Designing a nanobody against a copper-binding protein

The nanobody covers a patch of strands and loops, rich in methionine and proline, on a copper-binding protein from Burkholderiales. The structures and binding effects described here, however plausible, are computed predictions and not measurements.

Target sequence: MTNGVVQAVDASEGVVTLKHGEIVNMQMPAMTMPFSVADKKALGAVKTGDNVRFRVEMVKNPPTVTRIEPAR

Starting binder: QVQLQESGGGLVQPGGSLRLSCAASGLTEDLLAIGWFRQAPGKEREFVAMIYWYIPYADYADSVKGRFTISRDNGKNTVYLQMDSLKPEDTAVYYCAAIEVTGYRLRLPEAYSSWGQGTQVTVSS

The predicted pose of the binder on its target:
């Protein structure tokens, strides 16, 4: 799981833009990037400015968030 | 503002190869990817390939998979398109383009914010 801050949500397209820390398994540095979300319903629990924890896999373009949840 | 310059186009026989280069300057931290698009006479620009700038992933149009390879050299701020097994159908002006993180629809030319001038590729006997 990686920490990030929600920058934008496009619920209709199932995309979330996250400013996040390094994602080692993806060889992805700390950056801001749009992600497709596997379960669009999970986007109902997040909004711009939220701190989240998430897991990403390269399933399609953009890379896919397979789990996302609010962080404390 | 990102500036892009294509090179490497030309005339080649069917079955031949070309390598296109896209030299980039003025890169911003918001850069997501560099893509190649092409436009044949009387047609709209179509997606060919893209490569993410900061992660090791790329995507290709079905029509070029297995024949074209996109790569990048971040030390030279350059993206390459190696085109093998060229066909007359590949004849077009090839454009490189840059997409920022806000334009997440990577296959759509409308999502790309910066464009090169284009380089002609002609595949003919």

Numbering runs sequentially along each chain, without an antibody scheme. Every mutation is in one of the binder's loops, CDR1 to CDR3. Each variant is made from the running best, initially the starting binder, and compared with it.

Would p.Tyr57Lys in CDR2 change predicted binding to the target?

Result: No, essentially not, so the starting binder stays. Tyrosine lies against target Met26 and Met58. Lysine gives up Met26, but reaches Pro63 and hydrogen-bonds to the backbone of Met58 and Val59, apparently an even trade.

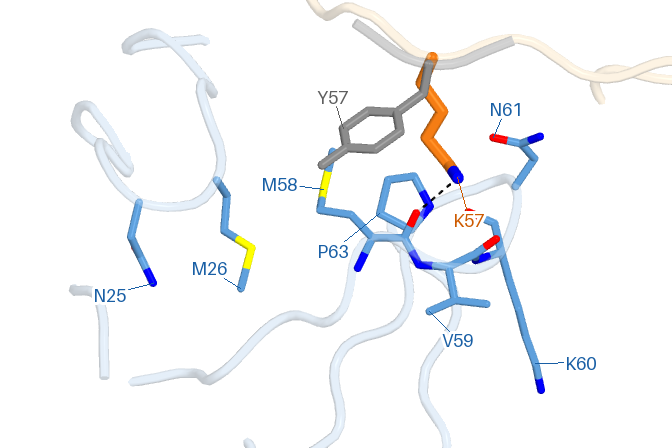
The p.Tyr57Lys site near target Met26, Met58 and Val59, with the old side chain gray, the new one orange and target residues blue. The close-ups each come from a single predicted structure, whose polar contacts are dashed; a bond that most other predictions lack is treated as absent in the text.

Does p.Tyr52Trp/p.Pro56Tyr, both in CDR2, push predicted affinity up or down?

Result: Down sharply, and the pair is dropped. Binder Tyr52 had touched target Met33 and Pro63 and hydrogen-bonded to Asn61, while binder Pro56 met target Gln27. The variant cannot be placed reliably; added bulk or the loss of proline's rigidity could be responsible.

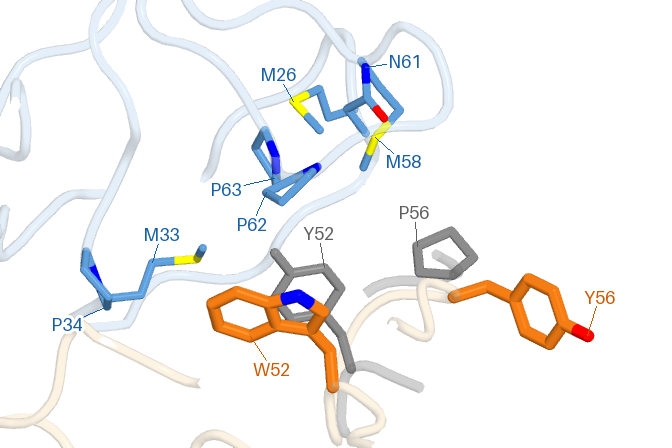
The p.Tyr52Trp/p.Pro56Tyr sites near target Met33, Asn61 and Pro63.

Is p.Ile55Phe in CDR2 predicted to bind more strongly or more weakly than the running best?

Result: More strongly, and it becomes the running best. Phenylalanine keeps isoleucine's contacts with target Met28 and Met33 and adds Pro63, although binder Tyr52 loses Met33. A broad ring probably fits well among these flexible, sulfur-bearing side chains.

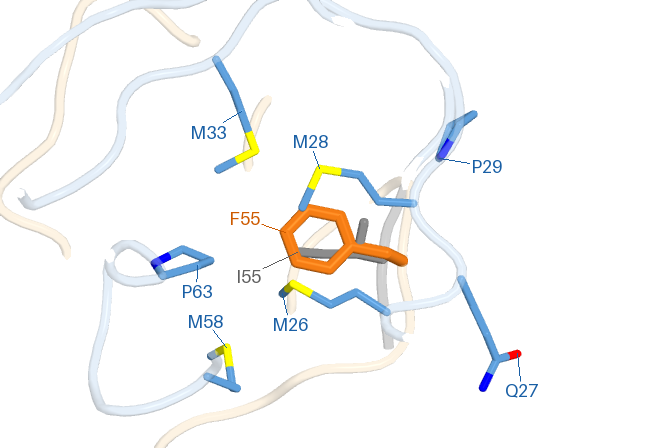
The p.Ile55Phe site near target Met28, Met33 and Pro63.

How would you characterise the predicted effect of p.Val101Tyr/p.Leu106Phe in CDR3?

Result: Favourable, and both mutations are kept. Valine only grazed the target, whereas tyrosine rests on its Thr17 and Thr32. Phenylalanine covers target Asn61 and Pro62 as leucine did, and binder Tyr52 regains Met33. Either ring, or both, may account for the gain.

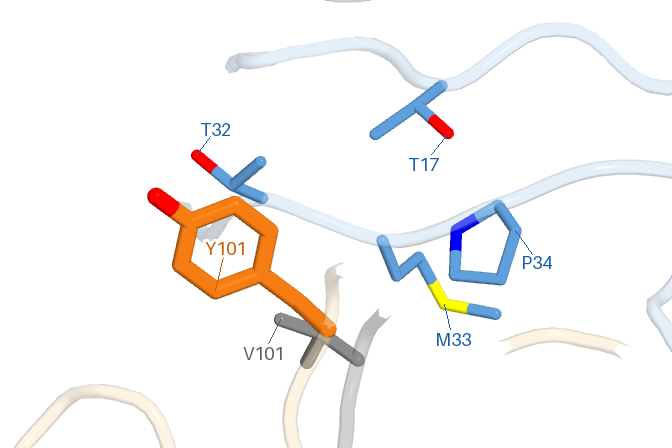
The p.Val101Tyr site near target Thr17 and Thr32.

What would you expect from p.Tyr104Arg in CDR3?

Result: Expect much weaker binding; tyrosine stays. It hydrogen-bonds to target Asp10 and lies against Glu13, Val15 and Pro34. Arginine might seem suited to the acidic residues, yet it yields no dependable binding pose, suggesting that the ring's packing matters more than charge here.

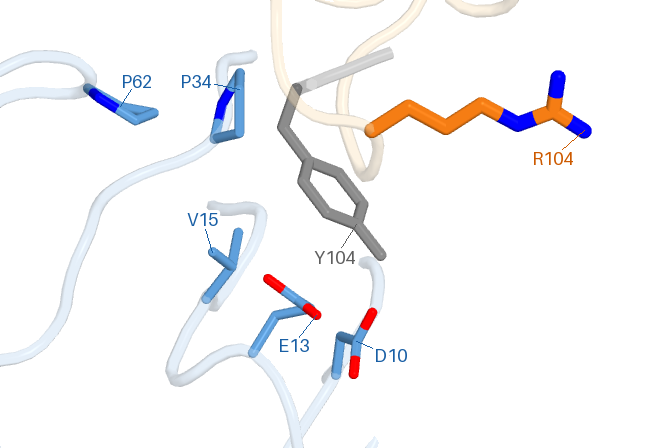
The p.Tyr104Arg variant laid onto the earlier design's pose, near target Asp10, Glu13, Val15 and Pro34.

Would p.Tyr54Arg/p.Tyr104Phe, in CDR2 and CDR3, alter predicted binding?

Result: Yes, it is stronger, and both mutations carry forward. Binder Arg54 meets target Pro29 and Met31 just as tyrosine did. Binder Phe104 loses target Asp10 but retains Glu13, Val15 and Pro34. The hydrogen bond therefore looks dispensable, though the contacts do not explain the gain.

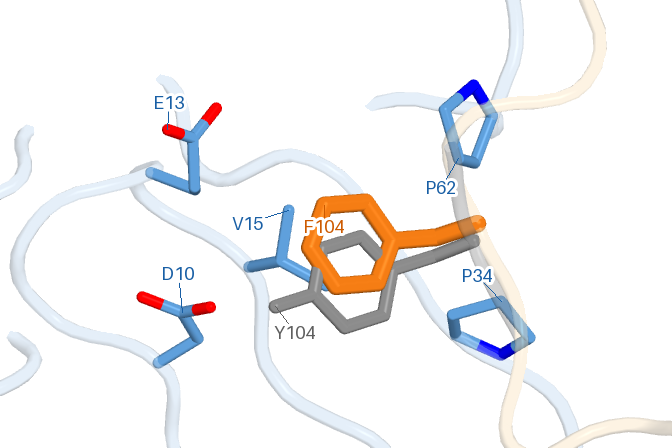
The p.Tyr104Phe site near target Asp10, Glu13, Val15 and Pro34.

In your view, does p.Leu32Tyr/p.Phe104Leu, in CDR1 and CDR3, raise or lower predicted affinity?

Result: It lowers it greatly, and neither is kept. Binder position 32 holds target Met33 but loses Pro34. Binder Leu104 keeps target Val15 and Pro34, exchanging Glu13 for Phe35 and Pro62. Binder Tyr52 also loses its hydrogen bond to target Asn61, so the changed shapes may disturb the wider fit.

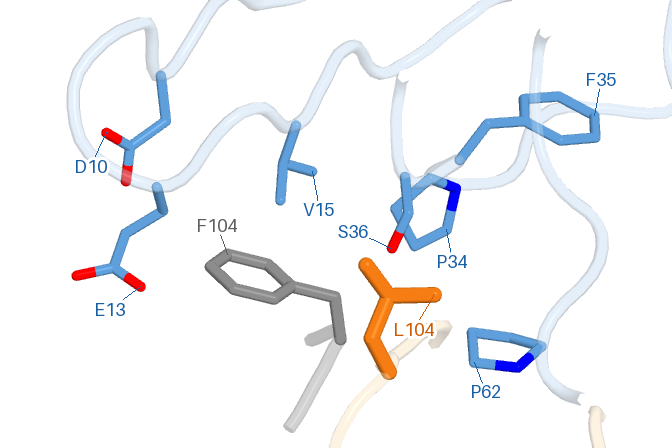
The p.Phe104Leu site near target Val15, Pro34, Phe35 and Pro62.

Is p.Phe106Glu in CDR3 a stronger or weaker binder in the prediction?

Result: Far weaker, so phenylalanine stays. Its ring covered target Asn61 and Pro62, whereas glutamate hardly reaches Pro62, and several other binder residues lose contacts. A carboxylate favours water and is probably a poor partner for this uncharged spot.

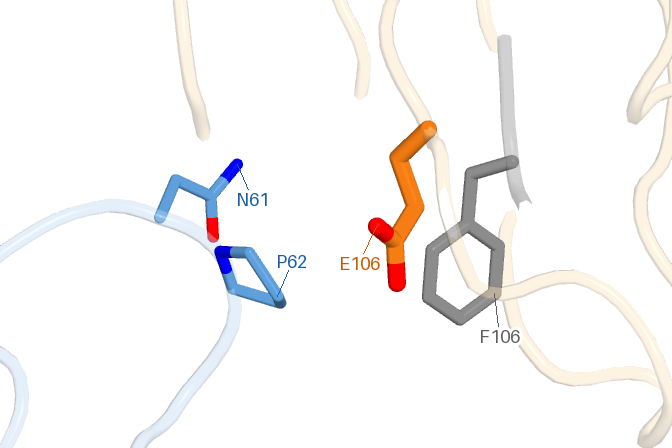
The p.Phe106Glu site near target Asn61 and Pro62.

What is the modelled effect on binding of p.Phe55Ile/p.Phe106Leu, which restores two starting residues?

Result: Strongly unfavourable, and both rings stay. Binder Phe55 spans target Met28, Met31, Met33, Met58 and Pro63; isoleucine keeps only Met28 and Met33. Binder Leu106 merely brushes target Pro62, and binder Tyr52 and Tyr57 lose target Asn61. The smaller side chains seem to leave the surface underfilled.

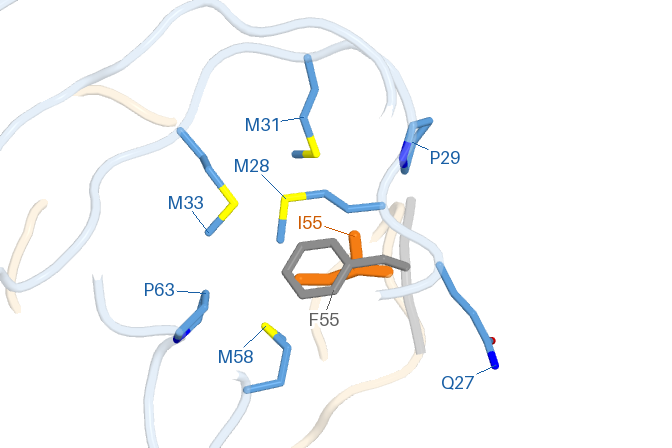
The p.Phe55Ile site near target Met28, Met31, Met33, Met58 and Pro63.

What would you expect if p.Leu32Gly/p.Arg105Lys were applied to CDR1 and CDR3?

Result: Expect far weaker binding; the pair is discarded. Glycine has no side chain to replace leucine against target Met33 and Pro34. Lysine keeps arginine's positive charge but not its salt bridge to target Glu13. Either loss could matter.

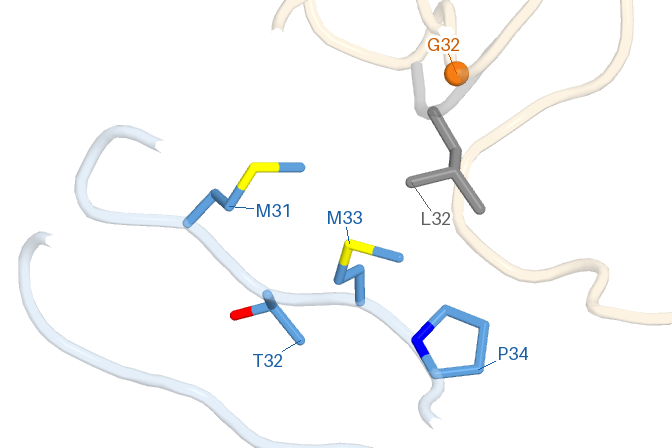
The p.Leu32Gly site near target Met33 and Pro34.

Would p.Arg54His/p.Phe55Leu in CDR2 leave predicted binding any different?

Result: Yes, much weaker, and the running best stands. The original pair covered target Pro29 and a cluster of methionines, while the variant has no trustworthy pose. Losing the ring at binder position 55 is a plausible cause, but histidine may contribute.

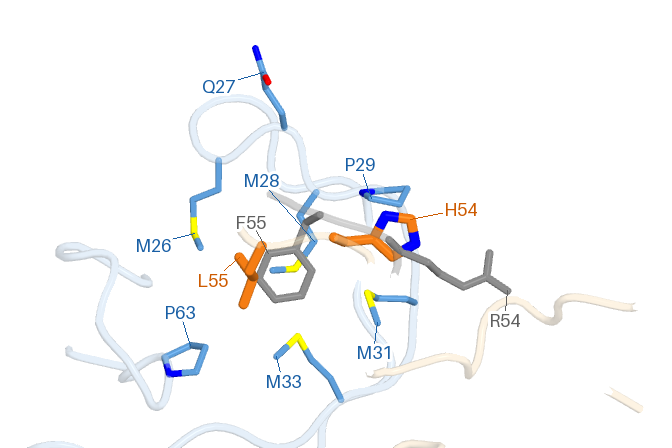
The p.Arg54His/p.Phe55Leu sites near target Met28, Pro29, Met31 and Met33.

Which way does p.Tyr52Ser/p.Gly103Ser, in CDR2 and CDR3, push predicted affinity?

Result: Far down, with no reliable pose, so neither is retained. Serine has a hydroxyl but probably lacks the reach to copy tyrosine's hydrogen bond to target Asn61 or its contact with Met33. Binder Gly103 only skimmed target Pro34, and its replacement's share is unknown.

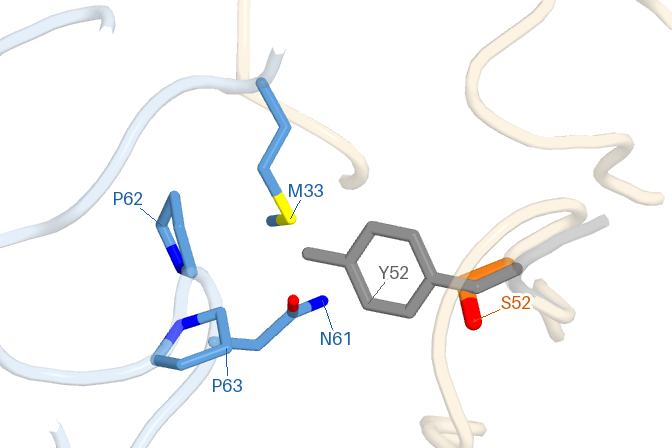
The p.Tyr52Ser change laid onto the earlier design's pose, near target Met33 and Asn61.

Is p.Tyr101Thr/p.Ser113Asp in CDR3 predicted to be stronger or weaker than the running best?

Result: Weaker, and it is set aside. Threonine loses tyrosine's contact with target Thr32 and scarcely meets Pro34. Binder position 113 has no lasting target contact in either form, so the lost ring is the likelier cause, though the added charge may count.

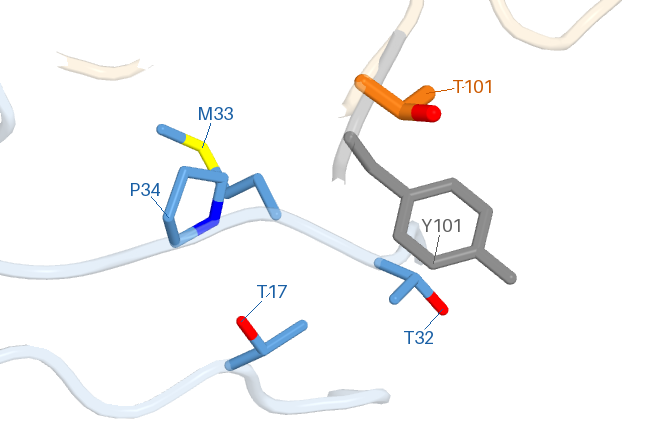
The p.Tyr101Thr site near target Thr32 and Pro34.

How would you characterise the computed effect of p.Tyr57Lys/p.Gly103Arg, in CDR2 and CDR3?

Result: Favourable, giving a new running best. Lysine keeps tyrosine's contacts with target Met58 and Asn61, adds Pro63, and hydrogen-bonds to the backbone of Met58 and Lys60. Arginine, like glycine, only skims target Pro34. Lysine alone was neutral in the starting binder, so the gain may depend on the arginine or on the intervening mutations.

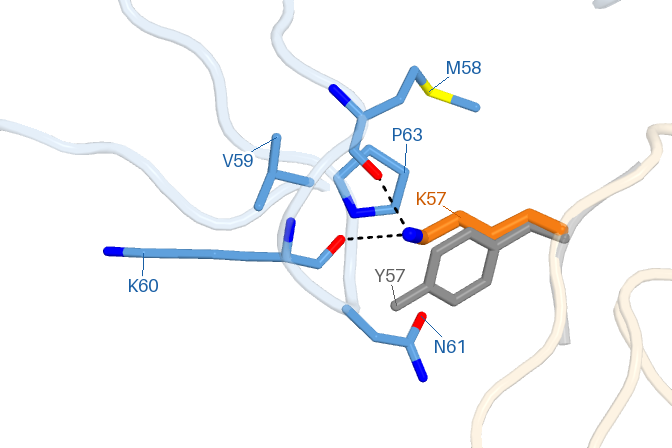
The p.Tyr57Lys site near target Met58, Lys60, Asn61 and Pro63.

What would you expect from p.Phe55Tyr/p.Phe106Leu, in CDR2 and CDR3?

Result: Expect much weaker binding; both phenylalanines remain. Binder Tyr55 gains target Met26 but loses Met31 and Met33, perhaps because its hydroxyl sits poorly among methionines. Binder Leu106 loses target Pro62, and binder Lys57 loses its bond to target Lys60. The two mutations' effects cannot be separated.

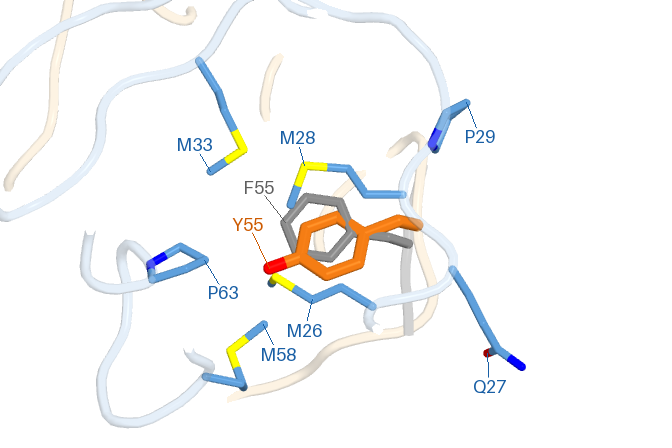
The p.Phe55Tyr site near target Met26, Met28, Met33 and Met58.

Would p.Leu32Tyr/p.Arg54Val, in CDR1 and CDR2, change modelled binding?

Result: Yes, it is far weaker, and the pair is dropped. Leucine had rested on target Pro34, and arginine on Pro29 and Met31. With no credible pose for the variant, crowding by tyrosine and valine's short reach are only guesses.

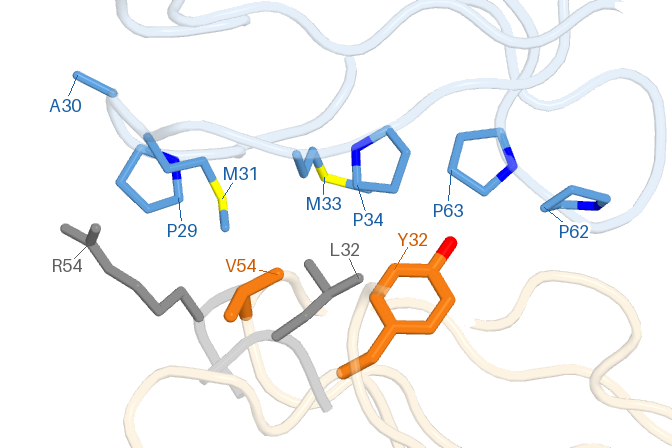
The p.Leu32Tyr/p.Arg54Val sites near target Pro29, Met31 and Pro34.

Do you think p.Phe106Met in CDR3 moves predicted affinity up or down?

Result: Down, so phenylalanine is retained. Methionine loses target Pro62 and only grazes Asn61, while binder Lys57 loses both backbone hydrogen bonds. Hydrophobicity alone seems insufficient here; a flat, rigid ring may also steady the neighbouring contacts.

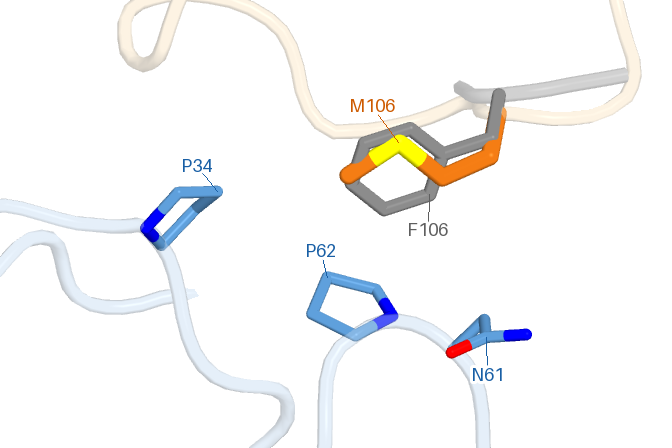
The p.Phe106Met site near target Asn61 and Pro62.

The best design overall carries p.Tyr54Arg/p.Ile55Phe/p.Tyr57Lys/p.Val101Tyr/p.Gly103Arg/p.Tyr104Phe/p.Leu106Phe. It is predicted to bind far better than the starting binder, with a confidently modelled interface.

Final binder: QVQLQESGGGLVQPGGSLRLSCAASGLTEDLLAIGWFRQAPGKEREFVAMIYWRFPKADYADSVKGRFTISRDNGKNTVYLQMDSLKPEDTAVYYCAAIEYTRFRFRLPEAYSSWGQGTQVTVSS

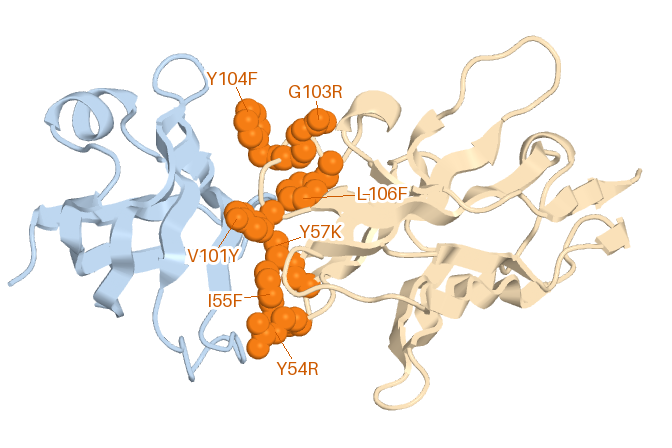
The whole final complex, with the target pale blue, the binder pale orange and side chains that differ from the start as orange spheres.

For this target, the predictions favour aromatic rings on the binder: Phe55 among the target's methionines, Phe106 over its Asn61 and Pro62, Phe104 against its Val15 and Pro34, and Tyr101 on its Thr17 and Thr32. Support is most direct at positions 55 and 106, where single mutations compare phenylalanine with alternatives.

The favoured design also keeps binder Leu32 on target Pro34 and binder Arg54 along target Pro29 and Met31. Its polar links run from binder Tyr52 and Asp59 to target Asn61, from binder Lys57 to the target backbone, and from binder Arg105 to target Glu13, though their individual worth is unsettled.

The predictions disfavour replacing the ring at 104 with arginine, or the ring at 106 with glutamate or methionine. Making position 32 or 52 much larger or smaller also looks risky, although those mutations appear only in pairs.